Reading a minibinder's interface with IF-3, one substitution at a time

The target is translation initiation factor IF-3 from Chitinophagaceae, possibly just one domain of it. The binder has 76 residues. Every structure and outcome here is computed, and none is measured.

Target sequence: MTAPQNPGGGFSRPPGNNPRPPFSGPRRDGFRGKLPPRKEPEHRINNLIRSPQVRLVGDNVEVGIYSIQEAIRLSQEQGLDLVEISPNVDPPVCKIIDYNKFLYDKKKKEKEKKRKNF

Starting design: SPGEEDEEDEREIRILRSIISNLRNMEASLKSAISELKRDGSSRAQVIIEIIYTIIAYIAIMIFELRFELDVLEAP

The predicted pose of the binder on its target:
Amino acid sequence: MTAPQNPGGGFSRPPGNNPRPPFSGPRRDGFRGKLPPRKEPEHRINNLIRSPQVRLVGDNVEVGIYSIQEAIRLSQEQGLDLVEISPNVDPPVCKIIDYNKFLYDKKKKEKEKKRKNF
Amino acid sequence: SPGEEDEEDEREIRILRSIISNLRNMEASLKSAISELKRDGSSRAQVIIEIIYTIIAYIAIMIFELRFELDVLEAP
């Protein structure tokens, strides 16, 4: 053997197996029917809202049509989020709420409705 | 009993879905009316259009709140 060095000698192939075909069935390994990064928020909020104008509703605003910049400013003054609740209307309808609290409350109620039996 | 609570949840789910479907149908009808009124162009038509937009905003609020309850019931 005259090759003094086997630079790849201890190196096997990279991680080999692609674990899944694309339409593979419901296996449970990281893939239980949903993809891990599919959590685009259920609603567009703040800078993700694409319309240049919105219709604000709710008890903490004067109901009406606002530019997106003004609507975001109003939400920041209250320390809340501008949330697009109806994108299919022109202009889209938005509320100013604490979106993290909204999601937390929903998840909490989901757990309570599942009835923690035991 | 667990079976009876699942049946009650399924009934509530059907009711909420029906209400949301009706609200979306009303929204669609109101949008169609806006389209007709925009072709009219009169100042009276514009006043009615603004009233309709207000009604649509309330429909949006109702759907948003009902969707929350439906998502809770449909959670696995």
């Amino acid at each position: 053997m005259t090759a003094p060095q086997n630079p790849g000698g201890g190196f096997s192939r990279p991680p080999g197996n692609n674990p899944r075909p694309p339409f593979s069935g419901p296996r449970r390994d990281g893939f239980r029917g949903k993809l891990p990064p599919r959590k685009e928020p259920e609603h567009r909020i703040n800078n993700l809202i694409r319309s240049p104008q919105v219709r604000l509703v709710g008890d903490n605003v004067e109901v009406g049509i606002y530019s997106i910049q003004e609507a975001i400013r109003l939400s920041q003054e209250q320390g809340l989020d501008l949330v697009e609740i109806s994108p299919n209307v022109d202009p889209p309808v938005c509320k100013i709420i604490d979106y993290n609290k909204f999601l937390y409350d929903k998840k909490k109620k989901e757990k309570e409705k599942k009835r923690k039996n035991f | 009993s667990p079976g009876e609570e699942d049946e009650e949840d399924e009934r509530e789910i059907r009711i909420l879905r029906s209400i949301i479907s009706n609200l979306r149908n009303m929204e669609a009808s109101l949008k169609s009316a806006i389209s007709e009124l925009k072709r009219d162009g009169s100042s009276r038509a514009q006043v009615i259009i603004e009233i309709i937009y207000t009604i649509i905003a309330y429909i949006a609020i109702m759907i948003f709140e009902l969707r929350f309850e439906l998502d809770v019931l449909e959670a696995p």

The binder's second helix does most of the touching. Its residues 53 to 64 lie against the target's strands and loops, while residues 68 to 72 follow a target helix rich in lysine. The first helix reaches a target loop through Lys31. Each variant changes one binder residue in the current lead, initially this design.

1. The binder's Phe64 packs against the target's His43, Ile85, Lys95 and Phe102. Would isoleucine in place of Phe64 make a poorer binder? Result: Yes, a far poorer one, by prediction. No reliable bound arrangement emerges. A shorter, branched side chain probably cannot span this largely nonpolar patch.

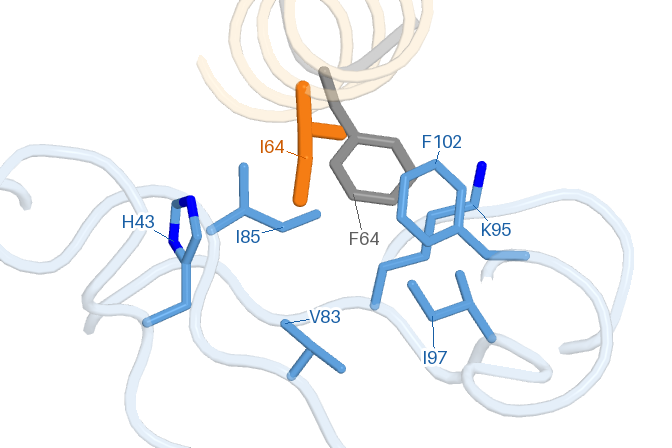
Isoleucine in place of Phe64 near target His43, Ile85 and Phe102, with the old side chain gray, the new one orange and target residues blue. Throughout, dashed lines are the polar contacts of just the one model drawn; the description keeps to bonds found in a majority of the models.

2. The binder's Phe68 rests on Phe102, Asp105, Lys106 and Lys109 of the target helix. Is leucine in place of Phe68 enhancing, neutral or detrimental? Result: Strongly detrimental to predicted affinity. The binder cannot be placed with confidence. Leucine is hydrophobic too, but may lack the broad face needed to cover Phe102 and the lysines' carbon chains.

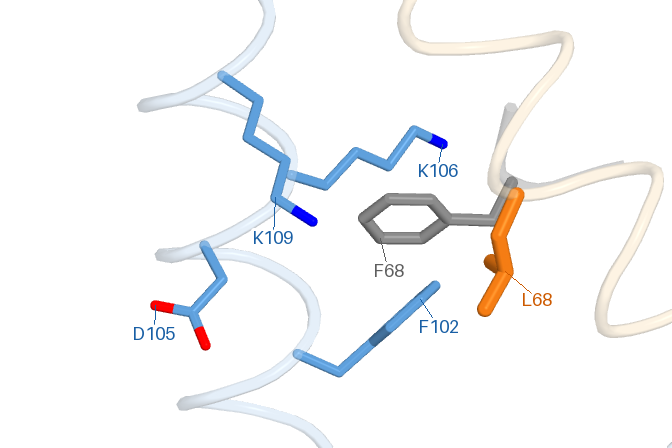
Leucine in place of Phe68, with target Phe102, Asp105, Lys106 and Lys109.

3. Could histidine in place of Phe68, against those same helix residues, weaken the interaction? Result: Yes, it is predicted to weaken it greatly. The docking is again uncertain. Histidine keeps a flat ring, but a smaller, more polar one, so shape alone seems insufficient.

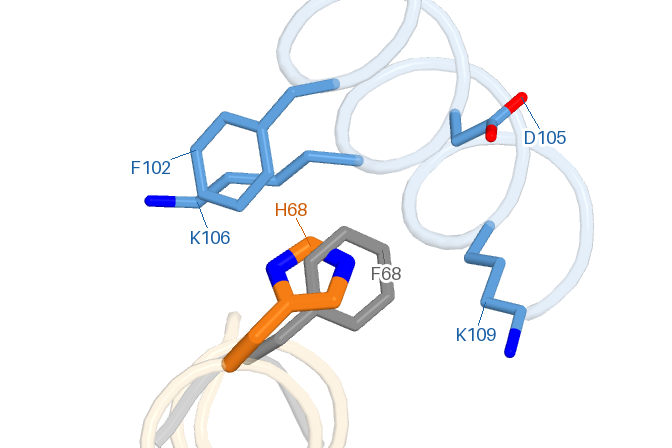
Histidine in place of Phe68, beside target Phe102, Lys106 and Lys109.

4. True or false: with aspartate in place of Phe68, next to the target's Lys106 and Lys109, the binder no longer binds as well? Result: True, predicted binding is much worse. No convincing complex forms. Any attraction to the lysines apparently cannot repay the loss of the ring.

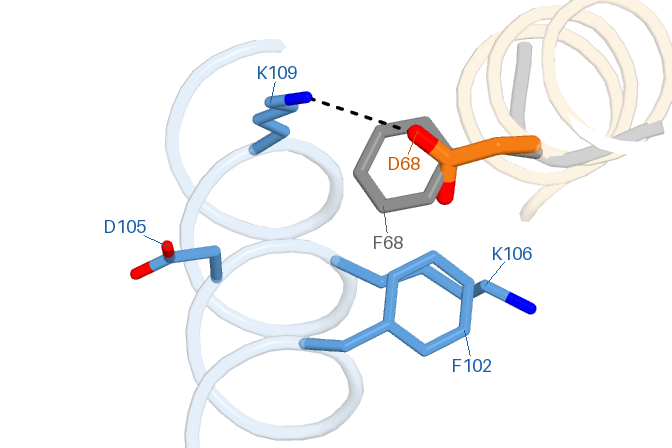
Aspartate in place of Phe68, with target Phe102, Asp105, Lys106 and Lys109.

5. Suppose leucine stands in place of Phe64, on the target patch around Ile85 and Phe102. Would the binder be poorer? Result: Yes, far poorer in the model, with no dependable placement. Like isoleucine, leucine is nonpolar but smaller than phenylalanine, suggesting that the ring's size and flatness matter.

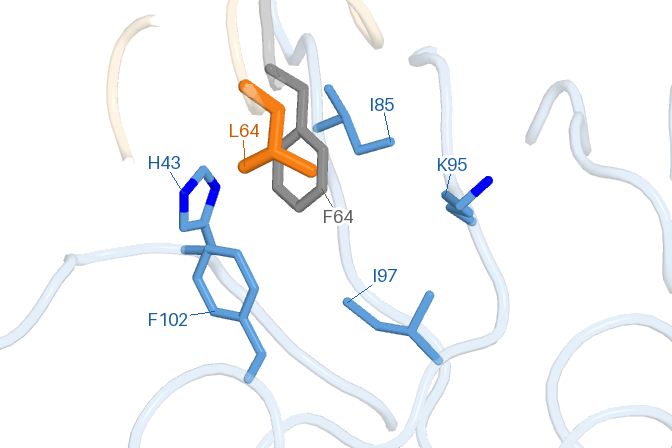
Leucine in place of Phe64, among target His43, Ile85, Ile97 and Phe102.

6. The binder's Val72 leans on the target's Lys109 and Glu110. How should alanine in place of Val72 be classified? Result: Strongly detrimental to computed affinity. Alanine touches both residues too, and the binder's Glu69 even gains a salt bridge to Lys109. The contacts do not explain the drop, though losing two methyl groups may loosen the fit.

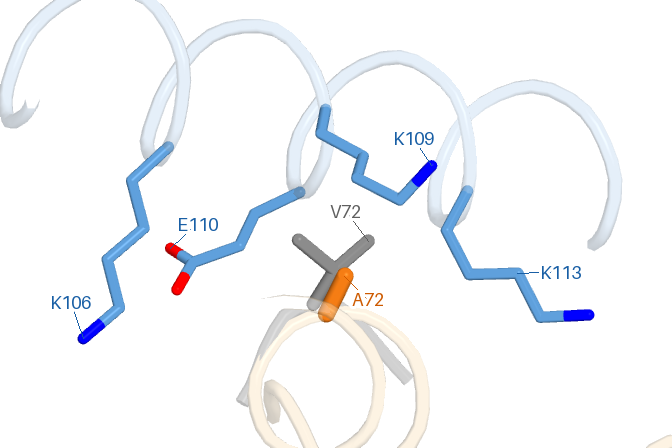
Alanine in place of Val72, near target Lys109 and Glu110.

7. The binder's Ala57 sits against Val93 on a target strand. Could phenylalanine in place of Ala57 weaken binding? Result: Yes, a large loss is predicted. The model finds no trustworthy way to seat the binder. There is probably too little room here for a bulky ring.

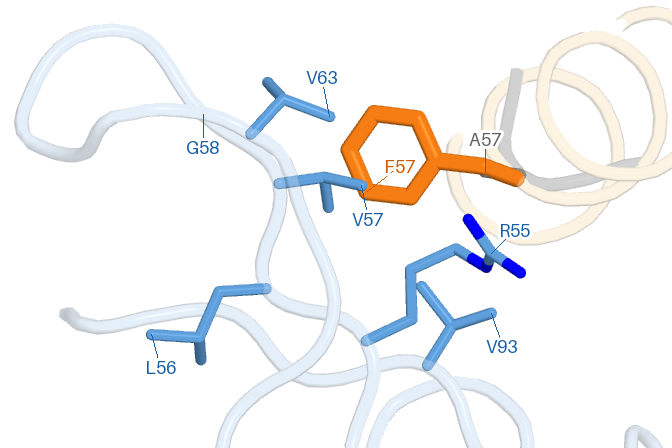
Phenylalanine in place of Ala57, overlaid on the earlier design's pose, with target Arg55, Val57 and Val93.

8. In a target loop, the binder's Lys31 hydrogen-bonds to the backbone of Asn88 and touches Val89. True or false: with glutamine in place of Lys31, the binder binds less well? Result: False, it is predicted to bind better, and this variant becomes the current lead. Gln31 packs against Val89 and Asp90 and hydrogen-bonds to the Asp90 backbone. The binder's Glu27 gains a hydrogen bond to Ser86 and contact with Val89, while its Tyr53 reaches Pro91. The shorter, neutral side chain may let the loop settle closer.

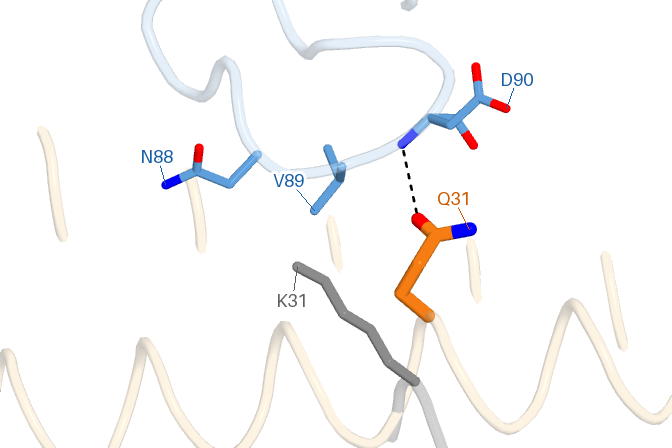
Glutamine in place of Lys31, beside target Asn88, Val89 and Asp90.

9. The binder's Arg67 has no lasting contact with the target. Would lysine in place of Arg67 make a poorer binder? Result: No, it is predicted to be about as good, so the current lead stays. Lys67 forms a salt bridge with the target's Glu42, but water probably competes for a pair at the interface's edge.

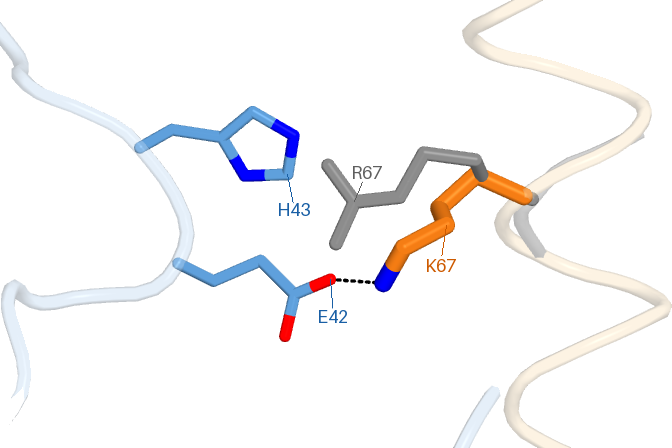
Lysine in place of Arg67, near target Glu42 and His43.

10. Asp9, in the binder's first helix, forms a salt bridge with the target's Lys113. Is threonine in place of Asp9 enhancing, neutral or detrimental? Result: Neutral for predicted affinity, and not carried forward. Thr9 makes no regular contact, while the binder's Glu69 pairs with Lys109 and its Ala75 backbone hydrogen-bonds to Lys113. The original bridge seems dispensable, or these contacts offset its loss.

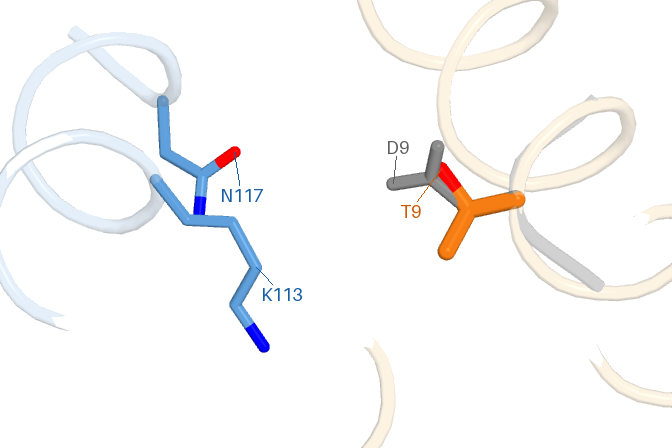
Threonine in place of Asp9, with target Lys113 and Asn117.

11. In the current lead, the binder's Ala57 only grazes the target's Arg55, Val57 and Val93. Could aspartate in place of Ala57 weaken the interaction? Result: Unlikely, as the prediction is stronger binding, and this variant becomes the current lead. Asp57 packs against Arg55 and Val57 and forms a salt bridge with Arg55. It seems compact enough to fit where phenylalanine does not, while supplying a complementary charge.

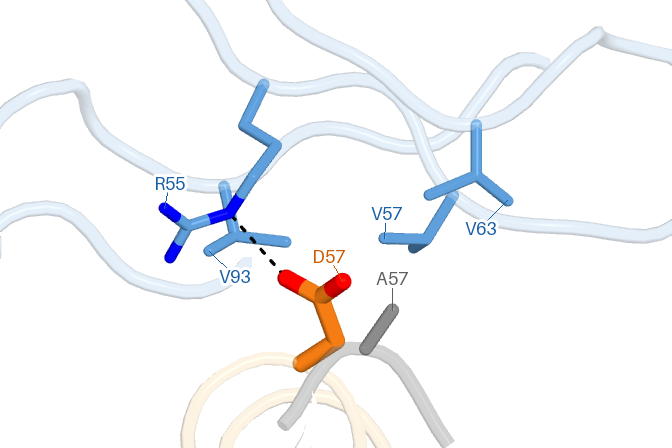
Aspartate in place of Ala57, with target Arg55, Val57 and Val93.

12. The binder's Gln31 now touches the target's Asp90 and hydrogen-bonds to its backbone. True or false: histidine in place of Gln31 leaves the binder binding less well? Result: False, modelled binding is about equal, and glutamine stays. His31 keeps that bond and touches Val89 and Asp90, so either medium-sized hydrogen-bond donor seems to serve. New salt bridges, binder Arg24 to target Glu40 and binder Glu69 to target Lys109, bring no clear gain.

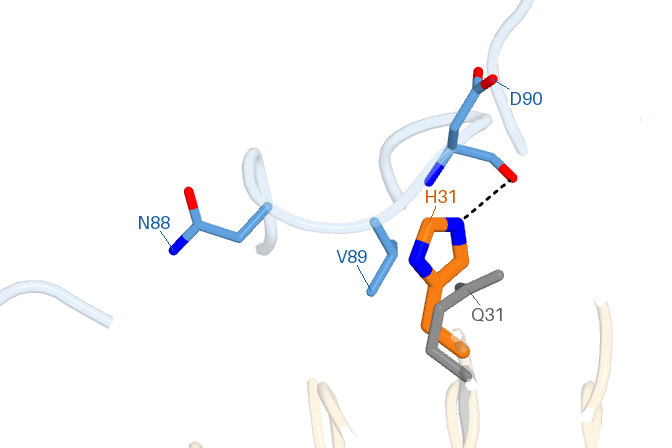
Histidine in place of Gln31, beside target Asn88, Val89 and Asp90.

13. In the current lead, Phe64 contacts the target's His43, Ile85, Ile97 and Phe102. Would glutamate in place of Phe64 make a poorer binder? Result: Yes, a much poorer one is predicted. The complex has no well-defined arrangement. Besides losing the ring, the binder would probably have to bury a charge among nonpolar side chains.

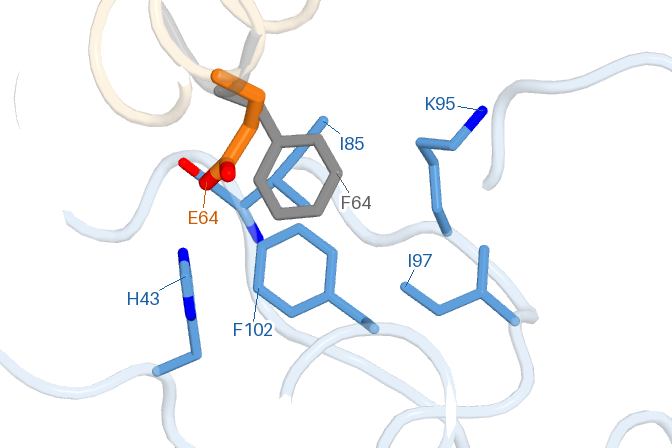
Glutamate in place of Phe64, overlaid on the earlier design's pose, with target Ile85, Ile97 and Phe102.

14. How should glutamine in place of Phe64, facing the same target residues, be classified? Result: Strongly detrimental in the prediction, again without a credible docking. Glutamine is uncharged, so charge alone cannot be the problem. Every replacement tried here lacks the aromatic ring, the likeliest common cause.

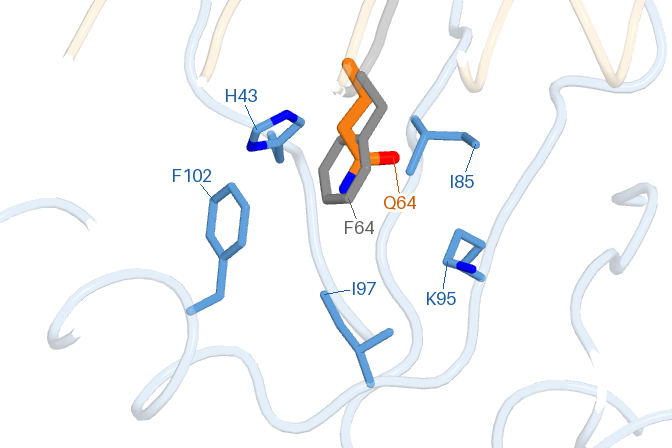
Glutamine in place of Phe64, overlaid on the earlier design's pose, with target His43, Ile85 and Phe102.

15. Leu73, near the end of the binder's second helix, just brushes the target's Lys113. Could aspartate in place of Leu73 weaken binding? Result: Unlikely, since predicted binding stays similar, and the current lead is kept. Asp73 makes a salt bridge and a backbone hydrogen bond with Lys113, but the binder's Asp9 loses its own bridge there. The lysine seems merely to change partners.

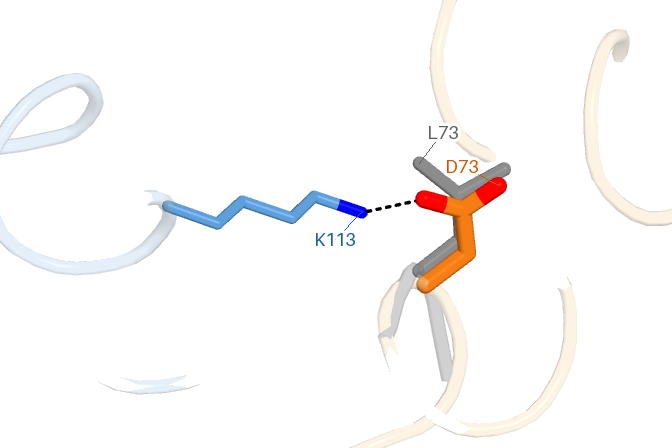
Aspartate in place of Leu73 near target Lys113, with the old binder overlaid on the new pose.

16. True or false: with glutamate in place of Leu73, beside the target's Lys113, the binder no longer binds as well? Result: False, it is expected to bind about as well, and leucine stays. Glu73 rests against Lys113 without a salt bridge. With three side chains performing alike, this position probably contributes little.

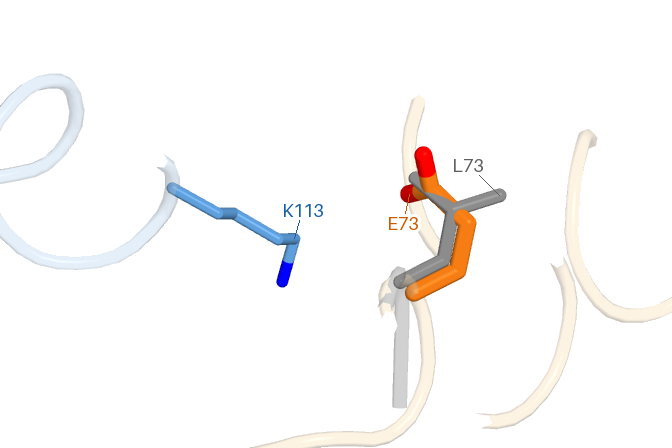
Glutamate in place of Leu73, next to target Lys113.

17. The binder's Ile61 packs against the target's Val57. Would leucine in place of Ile61 make a poorer binder? Result: No, it is modelled as about equally good, and is not adopted. Leu61 touches Ile85 and Lys95 as well as Val57, and the binder's Arg67 pairs with the target's Glu40. Despite the extra contacts, the two isomers seem to fill this space comparably.

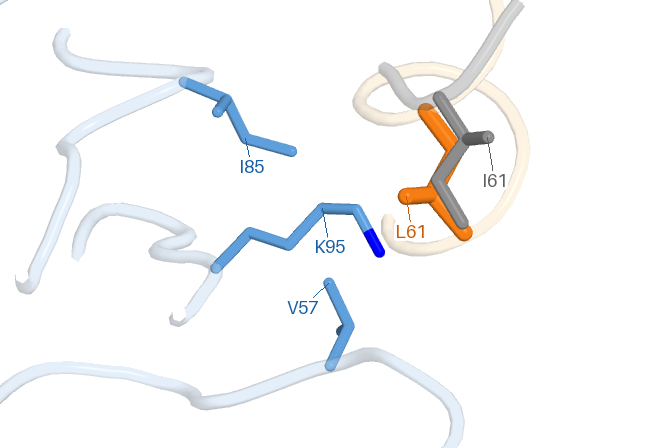
Leucine in place of Ile61, with target Val57, Ile85 and Lys95.

18. The binder's Tyr53 lies on the target's Arg55 and Ile65. Is arginine in place of Tyr53 enhancing, neutral or detrimental? Result: Enhancing for predicted affinity, making this variant the current lead. Arg53 packs against Arg55 despite their like charges. The binder's Gln31 regains contact with Val89, and its Arg67 bridges to Glu40. Arginines can stack, and the binder's nearby Asp57 may ease the repulsion, but the contacts do not clearly explain the gain.

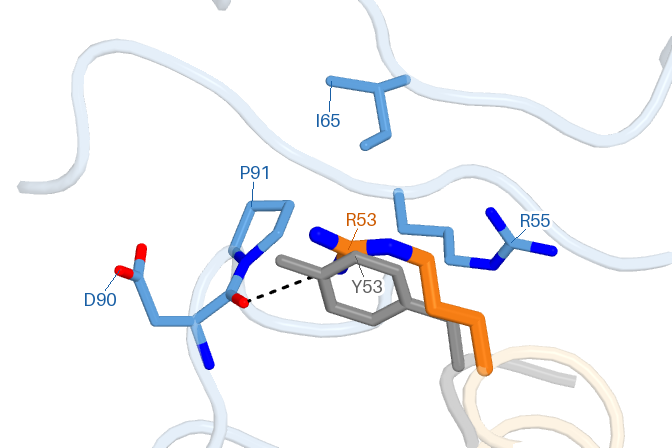
Arginine in place of Tyr53, with target Arg55, Ile65, Asp90 and Pro91.

The best design overall carries glutamine in place of Lys31, arginine in place of Tyr53 and aspartate in place of Ala57. Its interface is modelled with confidence, and it is predicted to bind far better than the starting design.

Final design: SPGEEDEEDEREIRILRSIISNLRNMEASLQSAISELKRDGSSRAQVIIEIIRTIIDYIAIMIFELRFELDVLEAP

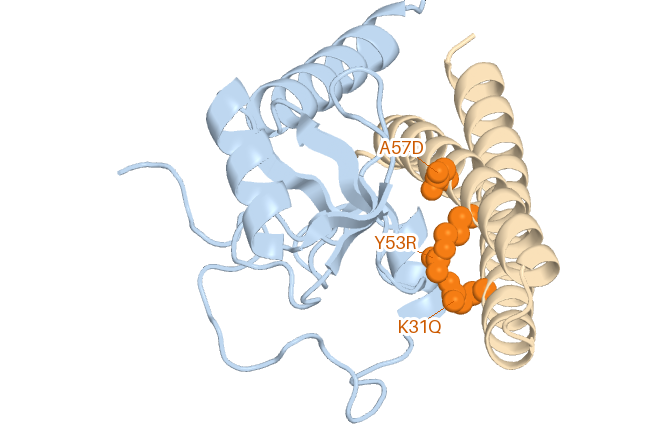
The whole final complex, with the target pale blue, the binder pale orange and side chains that differ from the start as orange spheres.

What does this target want from a binder? The predictions favor phenylalanine at binder positions 64 and 68, flanking the target's Phe102, and valine over alanine at 72. They favor a compact acid at 57 facing the target's Arg55 and, with that acid present, arginine at 53. Position 31 suits glutamine or histidine reaching the target's Asp90 backbone, and 61 accepts isoleucine or leucine.

They argue against smaller or polar replacements for either phenylalanine, and against a bulky ring at 57. Adjusting salt bridges at peripheral binder positions 9, 67 and 73 makes little predicted difference.